The target is a CheW-like domain-containing protein from Ignavibacteriota. Its binding site is a surface built mostly of strands, with hydrophobic side chains flanked by charged ones. The binder is a 66-residue minibinder. Nothing here was measured: all structures and outcomes come from computational prediction.

Target sequence: MLENENEIKNAQGLIIYEISKRKFCTDIAKINNILKMKYVELPETYNKSLVSKIIVDDYLYHLINISKLLILNQESLSEKTRLLLYDADGLKFYFLVDQIHHIVIHDTYYKDTEEILEPQLKSKYIKGTINFENSEVIILDLEKIGNEFIPKKPSSNSFHNQNSFPK

Starting binder: MTKEELEEARKEIVKKYNLSPDVELDPVKSRVIRNGKEKTGTGFFAFDKKGKALLIPAEDVPVYFN

Predicted complex (target, then binder):
């Protein structure tokens, strides 16, 4: 059946999304879920710290504020706002994006088909950029972000939210 | 994508993938490159009651020319 084939993590390619009017991308295989804001409530601490917590389907997850981390202006929430679940490399956390721009599905990895260029926005959390439809798309290093800010051990107040899952 | 095109795509996707009639479909621009061939169009995220998203790329959706 197509059920397992339609899970986001089973795709190969890129997810391109916007944060603070800039386009970013991530390997789509590392994104395990996407949520509309109507399914969740942002924590009151979201705008006050780089890392906060959010409840999704009775489980507690870490939530990272990417715009704050990159010192960018935060956009207002909208109907296009999404939460993405990074679930790879022993890490599991949500982050907010202002909208999803594009899904690019390849039979090869983006490194083999795209020239990786020097980014205009300098950050240790940026691996480089690619050109997509005549615009800069920033390759965000979510693994480095997660390793730096998400504890490898269970969070202090939640048994439901673990950094790793059994496969 | 027009409202009418979205409704037709929804009916076909729900039928093709045997999804719940209350599934929420969210359009997304999709580009698929396989064997040197490119197909661009509208894909969808299909959200279940718990908010889990499935990806339906443009190659798996009836083609509506933009």
């Amino acid at each position: 059946m197509l059920e397992n084939e339609n899970e986001i993590k089973n795709a190969q390619g890129l997810i391109i999304y916007e944060i603070s009017k800039r386009k970013f991308c991530t390997d789509i295989a590392k994104i395990n879920n996407i949520l509309k804001m109507k399914y969740v409530e942002l924590p009151e601490t979201y705008n006050k710290s780089l890392v906060s917590k959010i409840i999704v389907d009775d489980y507690l997850y870490h939530l990272i504020n990417i715009s704050k981390l990159l010192i960018l202006n935060q956009e207002s929430l909208s109907e296009k706002t999404r939460l993405l679940l990074y679930d790879a490399d022993g890490l599991k956390f949500y982050f907010l994006v202002d909208q999803i721009h594009h899904i690019v599905i390849h039979d090869t990895y983006y490194k083999d088909t795209e020239e990786i260029l020097e980014p205009q926005l300098k950050s240790k959390y940026i691996k480089g950029t690619i050109n997509f439809e005549n615009s800069e798309v920033i390759i965000l290093d979510l693994e480095k972000i997660g390793n730096e800010f998400i504890p490898k051990k269970p969070s202090s107040n939640s048994f439901h939210n673990q950094n790793s899952f059994p496969k | 994508m027009t409202k009418e095109e979205l409704e037709e795509a929804r009916k076909e996707i729900v039928k093709k993938y045997n999804l719940s009639p209350d599934v929420e479909l969210d359009p997304v621009k999709s580009r698929v490159i396989r064997n040197g061939k490119e197909k661009t169009g509208t894909g969808f995220f299909a959200f279940d009651k718990k908010g889990k998203a499935l990806l339906i790329p443009a190659e798996d959706v009836p083609v509506y020319f933009n």

At the outset, the binder's first strand pairs with the target backbone from I103 to D107, while its second strand lies against target I34 and K36. Each trial makes replacements in the incumbent, the best binder so far.

Trial 1 makes F45Y and L54F. Binder F45 sits among target I8, I34, I100 and I103, while L54, on the third strand, rests on target N6 and E7. Next to the incumbent, the variant is predicted to bind far worse. No reliable complex emerges. Burying a hydroxyl among isoleucines is probably costly, though the bulkier F54 may contribute.

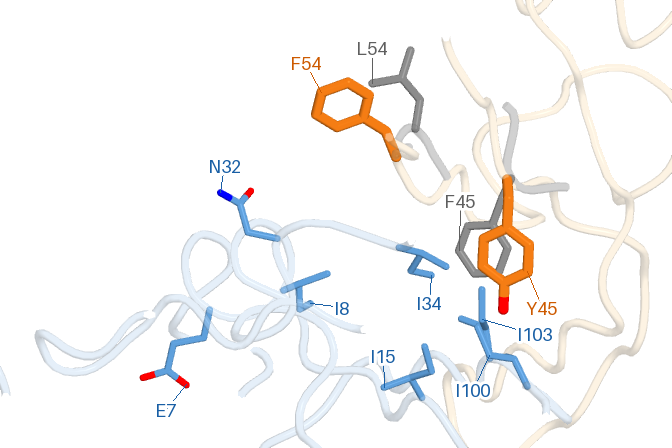
F45Y and L54F near target E7, I8, I34, I100 and I103, with old side chains gray, new ones orange and target residues blue. Dashes in these pictures mark polar contacts in a single prediction; the text follows the consensus of the predictions, so the two can differ.

Trial 2 tries V32I and F47Y. Binder V32 touches target I105, and F47, on the second strand, lies against target I34 and K36. Modelled binding is neither helped nor hurt, so the incumbent stays. In a shifted pose, I32 keeps its contact, while Y47 leaves target I34 and hydrogen bonds to target R82. Gains and losses may cancel.

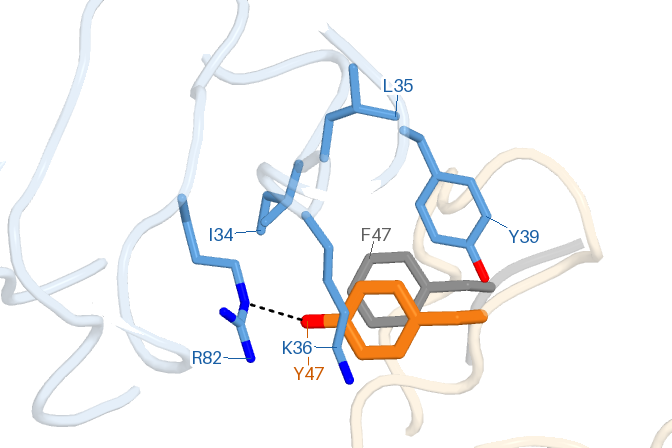
F47Y beside target I34, K36 and R82.

Trial 3 brings V28Y and I33H to the first strand. V28 contacts target H102 and I103; I33 pairs with the backbone of target I105 and D107 and leans on H106. The predicted verdict is reduced binding. H33 preserves those contacts, but Y28 loses target H102, and binder L54 loses target E7. A large ring may fit position 28 poorly.

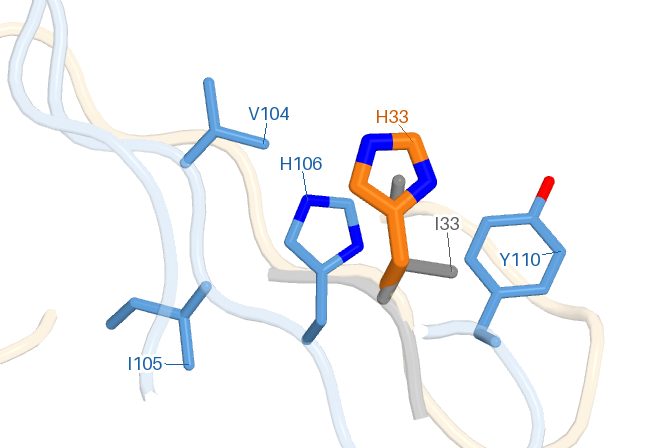
I33H with target I105, H106 and Y110.

Trial 4 reverses charges with E24K and R34E. Binder E24, on the first strand, forms salt bridges with target K36 and K38 and a hydrogen bond with Y39; binder R34 grazes target I105 and D107. Together the changes sharply decrease predicted affinity. The model finds no dependable pose, plausibly because each new charge faces a like charge.

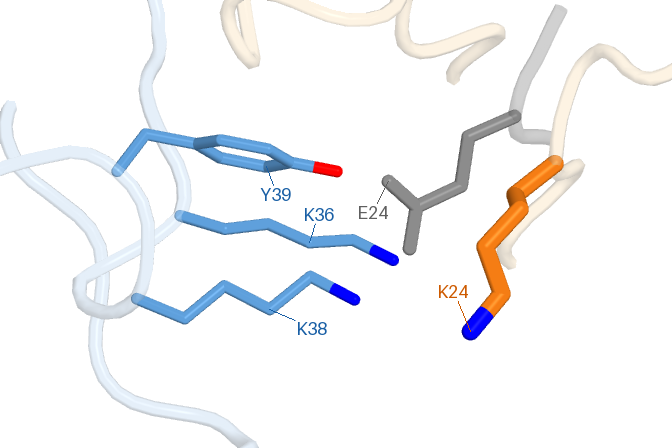
E24K near target K36, K38 and Y39.

Trial 5 combines V28P and R31L. V28 lies on target H102 and I103, while R31, also on the first strand, pairs with the backbone of target I103 and I105 and touches F132. The pair leaves a far weaker binder in the prediction. Its placement is uncertain. Proline lacks an amide hydrogen and could distort the strand, although losing the arginine may also matter.

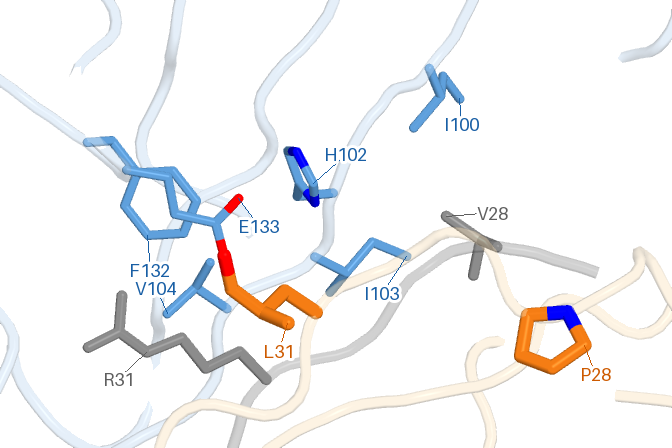
V28P and R31L near target H102, I103, F132 and E133.

Trial 6 pairs F47Y with L54R, altering the binder's contacts with target I34 and K36, and with N6 and E7, respectively. The variant is expected to bind about as well as the incumbent, which stays. Y47 retains target K36 and R54 retains target N6, while binder D26 loses its salt bridge to K36. Both positions seem to tolerate some polarity.

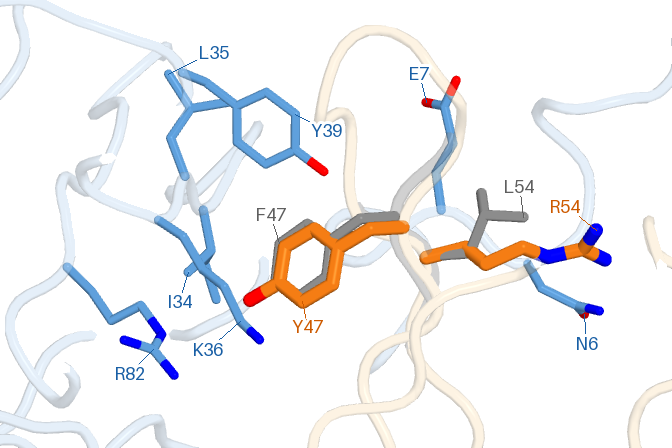
F47Y and L54R with target N6, E7, I34 and K36.

Trial 7 tests D26K and P57A. D26, on the first strand, forms salt bridges with target K36 and R82, whereas P57 only brushes target I105. The replacements badly hurt computed binding. No trustworthy pose results, and repulsion between the new lysine and the target's basic residues is the likeliest cause.

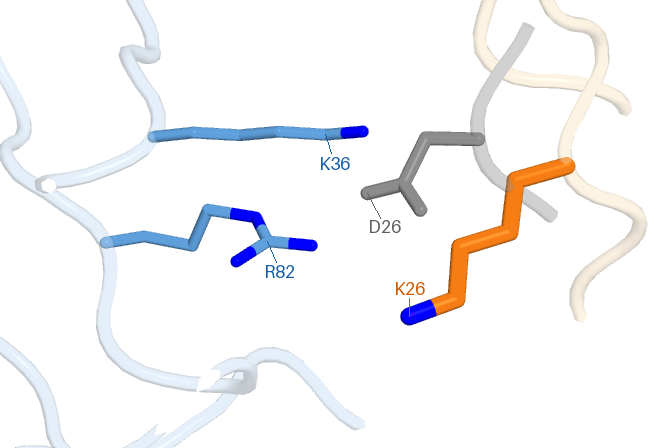
D26K beside target K36 and R82.

Trial 8 introduces I56F in the third strand and E59D in the following loop. Neither original residue has a steady hold on the target. The verdict is improved predicted binding, and this variant becomes the incumbent. The pose shifts, and F56 settles against target I28, I31, N32 and I34, while D59 just reaches target K9. The ring's new, largely hydrophobic packing probably outweighs the contacts lost at binder positions 50, 53 and 54, though neither replacement is tested alone.

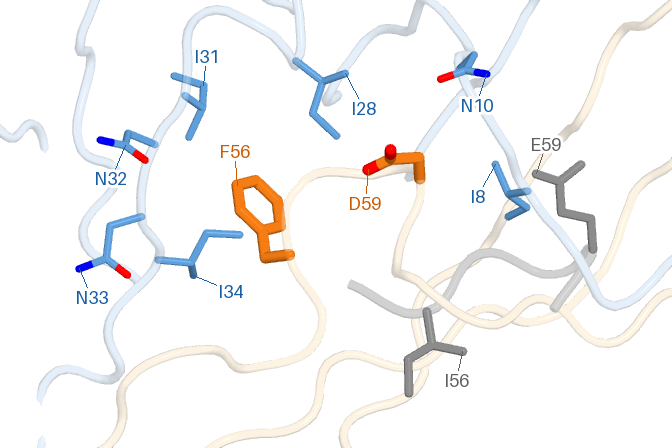
I56F and E59D near target I28, I31, N32 and I34, with the old binder overlaid on the new pose.

Trial 9, with F56 and D59 carried forward, adds A46V in the second strand and Y64R in the fourth. Both old residues lack lasting target contacts. The changes leave predicted affinity essentially unaltered and are not kept. The pose moves, but V46 stays clear of the target and R64 merely skims target M1 and L2, apparently too little to matter.

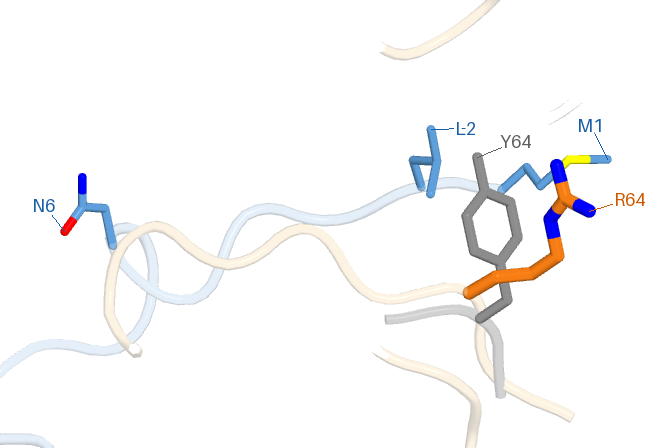
Y64R near target M1, L2 and N6.

Trial 10 makes R34Q and K39L. Binder R34 lightly touches target I8 and D107, while K39, on the second strand, has no regular partner. The result is a weaker binder by prediction. Q34 still grazes target D107, L39 gains nothing, and binder V32 slips off target I105. Losing positive charge near D107 may contribute, but these faint contacts explain little.

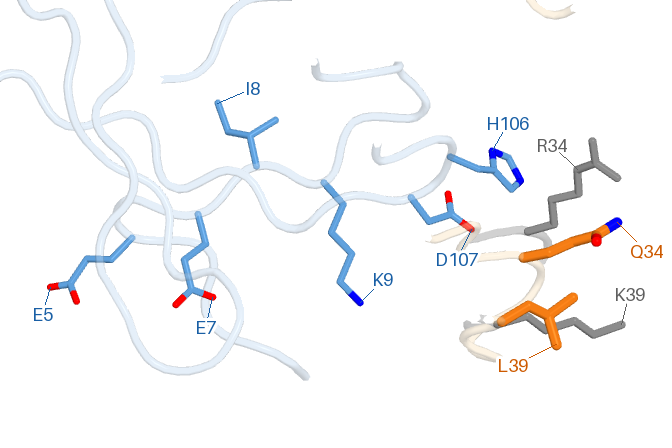
R34Q and K39L with target I8, K9 and D107.

Trial 11 tries E24N and F65D. E24 forms salt bridges with target K36 and K38; F65, on the fourth strand, makes no persistent contact. Against the incumbent, the variant is modelled to bind worse. In the shifted pose N24 scarcely reaches target K36, and D65 finds no partner. A short, neutral amide seems a poor substitute for the acid.

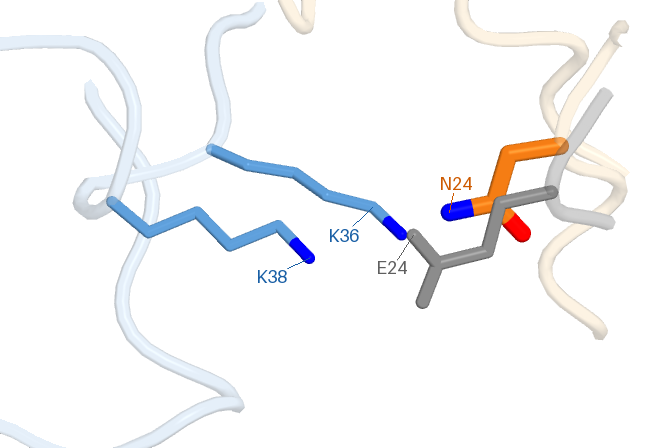
E24N beside target K36 and K38.

Trial 12 combines E24F and K52L. E24 pairs with the target's lysines, and loop residue K52 lies on target N33 and L35 and forms a salt bridge with D57. These replacements hurt predicted binding. As the pose shifts, F24 rests on target K36 and Y39, and L52 offers only a backbone hydrogen bond to target N33. The new packing apparently cannot repay the lost salt bridges.

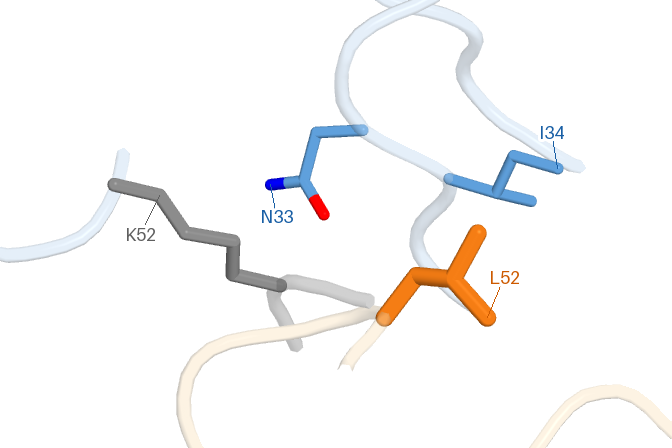
K52L near target N33 and I34, with the old binder overlaid on the new pose.

Trial 13 tests R31I and Y64N. In the incumbent, R31 supplements its backbone pairing and target F132 contact with a salt bridge to target E133; Y64 has no steady contact. The computed verdict is reduced binding. I31 keeps the pairing and lies on target H102, V104 and F132, while N64 pairs with the backbone of target K9 and A11. The lost salt bridge may outweigh these gains, and the altered pose also brings binder R34 near the like-charged target K9.

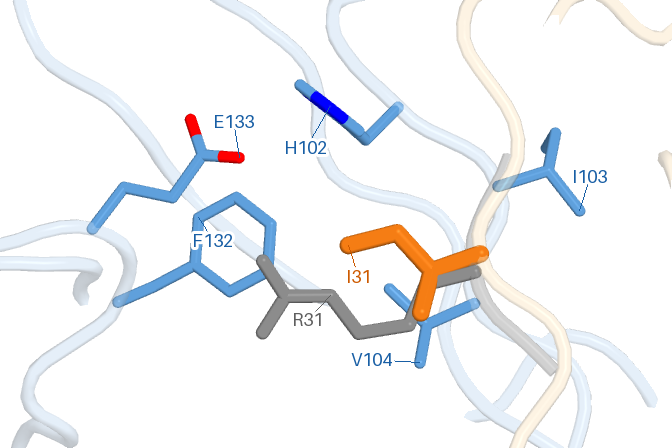
R31I among target H102, V104, F132 and E133.

Trial 14 trims side chains with R31A and F47A. R31 reaches target F132 and E133, and F47 covers target I34 and K36. The changes decrease expected affinity. The pose shifts, with A31 keeping its backbone bonds but losing target E133, A47 falling out of contact, and binder F45 losing target I100. Strand pairing seemingly needs support from side chains.

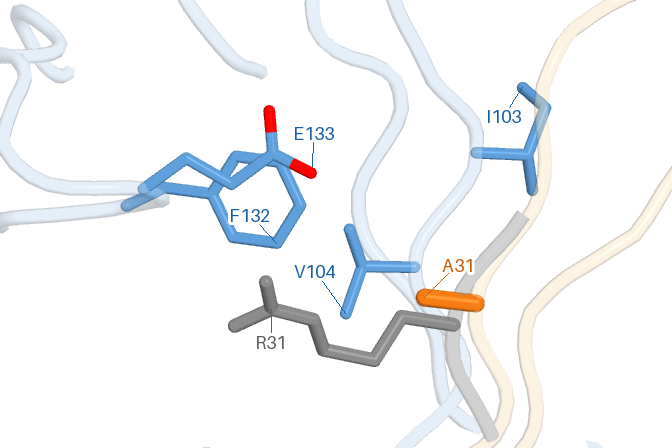
R31A with target I103, F132 and E133.

Trial 15 brings D26Q and K39H. Binder D26 pairs with target K36 and R82, while K39 has no stable contact. This leaves a much weaker binder in the model. Q26 manages a hydrogen bond to target R82, and H39 remains unengaged. Together with trial 7, this suggests that position 26 needs its negative charge.

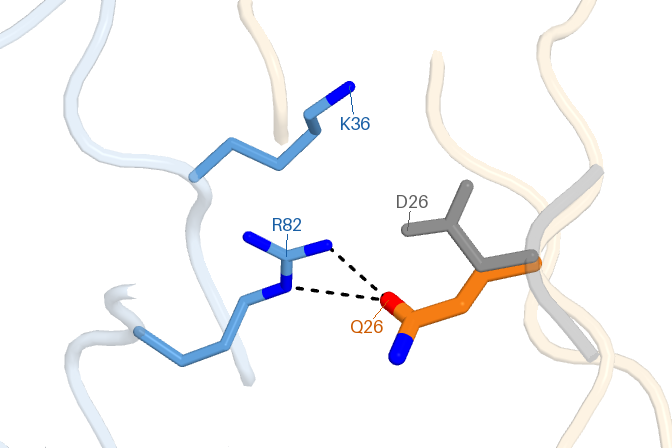
D26Q beside target K36 and R82.

Trial 16 makes E24K and F56Y. E24 engages target K36 and K38, and F56 nestles against target I28, I31, N32 and I34. The variant is predicted to bind worse than the incumbent. The pose shifts and neither new residue holds a contact. Charge repulsion at 24, a hydroxyl among isoleucines at 56, or both could be responsible.

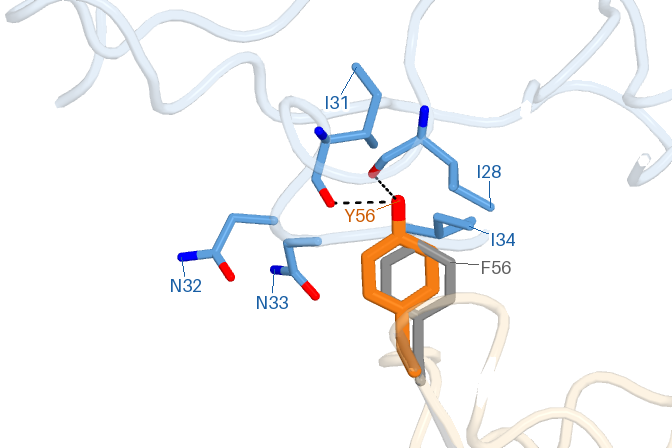
F56Y near target I28, I31, N32 and I34.

Trial 17 tries E24L and R31E, replacing the binder's salt-bridge partners for target K36 and K38, and for target E133. Modelled binding suffers greatly. No credible pose is found. Leucine cannot pair with the lysines, and glutamate at 31 probably repels target E133.

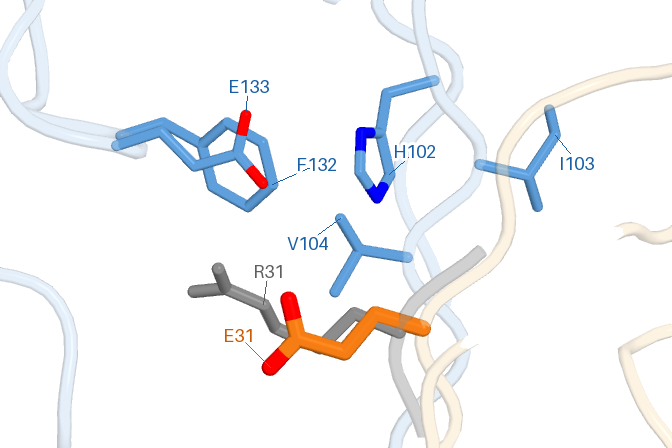
R31E near target F132 and E133.

Trial 18 places P62V and Y64R in the fourth strand, where neither old residue steadily touches the target. The predicted verdict is greatly improved binding, making this the incumbent. V62 pairs with the backbone of target N6 and I8, R64 forms a salt bridge with target E7, and binder K16 and Y17 engage target E5. Y64R brought no gain alongside A46V, so removing proline is plausibly the enabling step: valine supplies the amide hydrogen that strand pairing needs, which may then position the arginine.

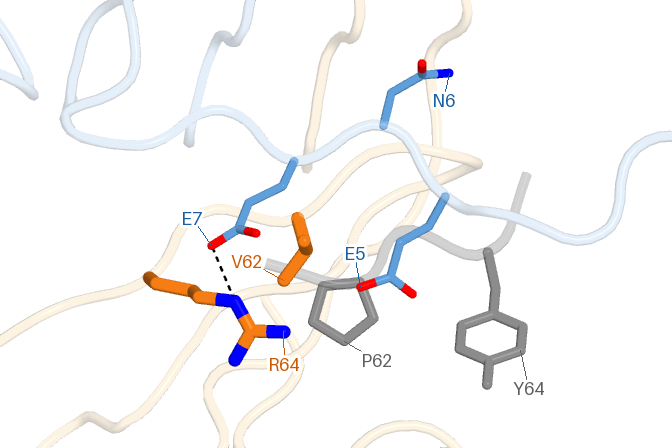
P62V and Y64R with target E5, N6 and E7, with the old binder overlaid on the new pose.

That variant is the best overall. It carries I56F, E59D, P62V and Y64R, and is predicted to bind far better than the start, with a confidently modelled interface.

Final binder: MTKEELEEARKEIVKKYNLSPDVELDPVKSRVIRNGKEKTGTGFFAFDKKGKALLFPADDVVVRFN

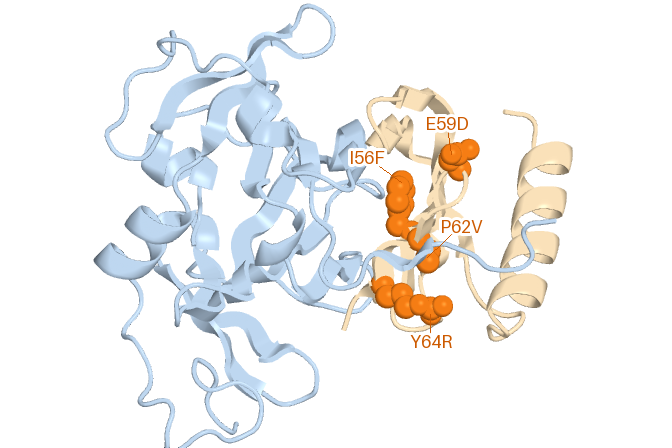
The final complex, target pale blue and binder pale orange, with side chains that differ from the start as orange spheres.

The predictions favor a binder that pairs backbones with the target in two places: binder 29, 31 and 33 along target I103 to D107, and a strand-forming residue such as valine at 62 along target N6 to I8. They also favor hydrophobic cover for the target's isoleucines. Binder F45 lies on target I34, I100 and I103, and F56, in the final pose, has moved onto target I103 and I105. Position 47 takes either phenylalanine or tyrosine, and valine suits 28.

Around this core, the predictions favor complementary charges: acids at binder 24 and 26 facing target K36 and R82, arginine at 31 facing target E133, and arginine at 64 where it can reach target E7. Every variant that replaced binder E24, D26 or R31 has weaker predicted binding, although each carried a second change. With the same caveat, the choices to avoid are neutralizing or reversing those charges, putting proline in the pairing strands, adding a hydroxyl at 45 or 56, and stripping the ring from 47.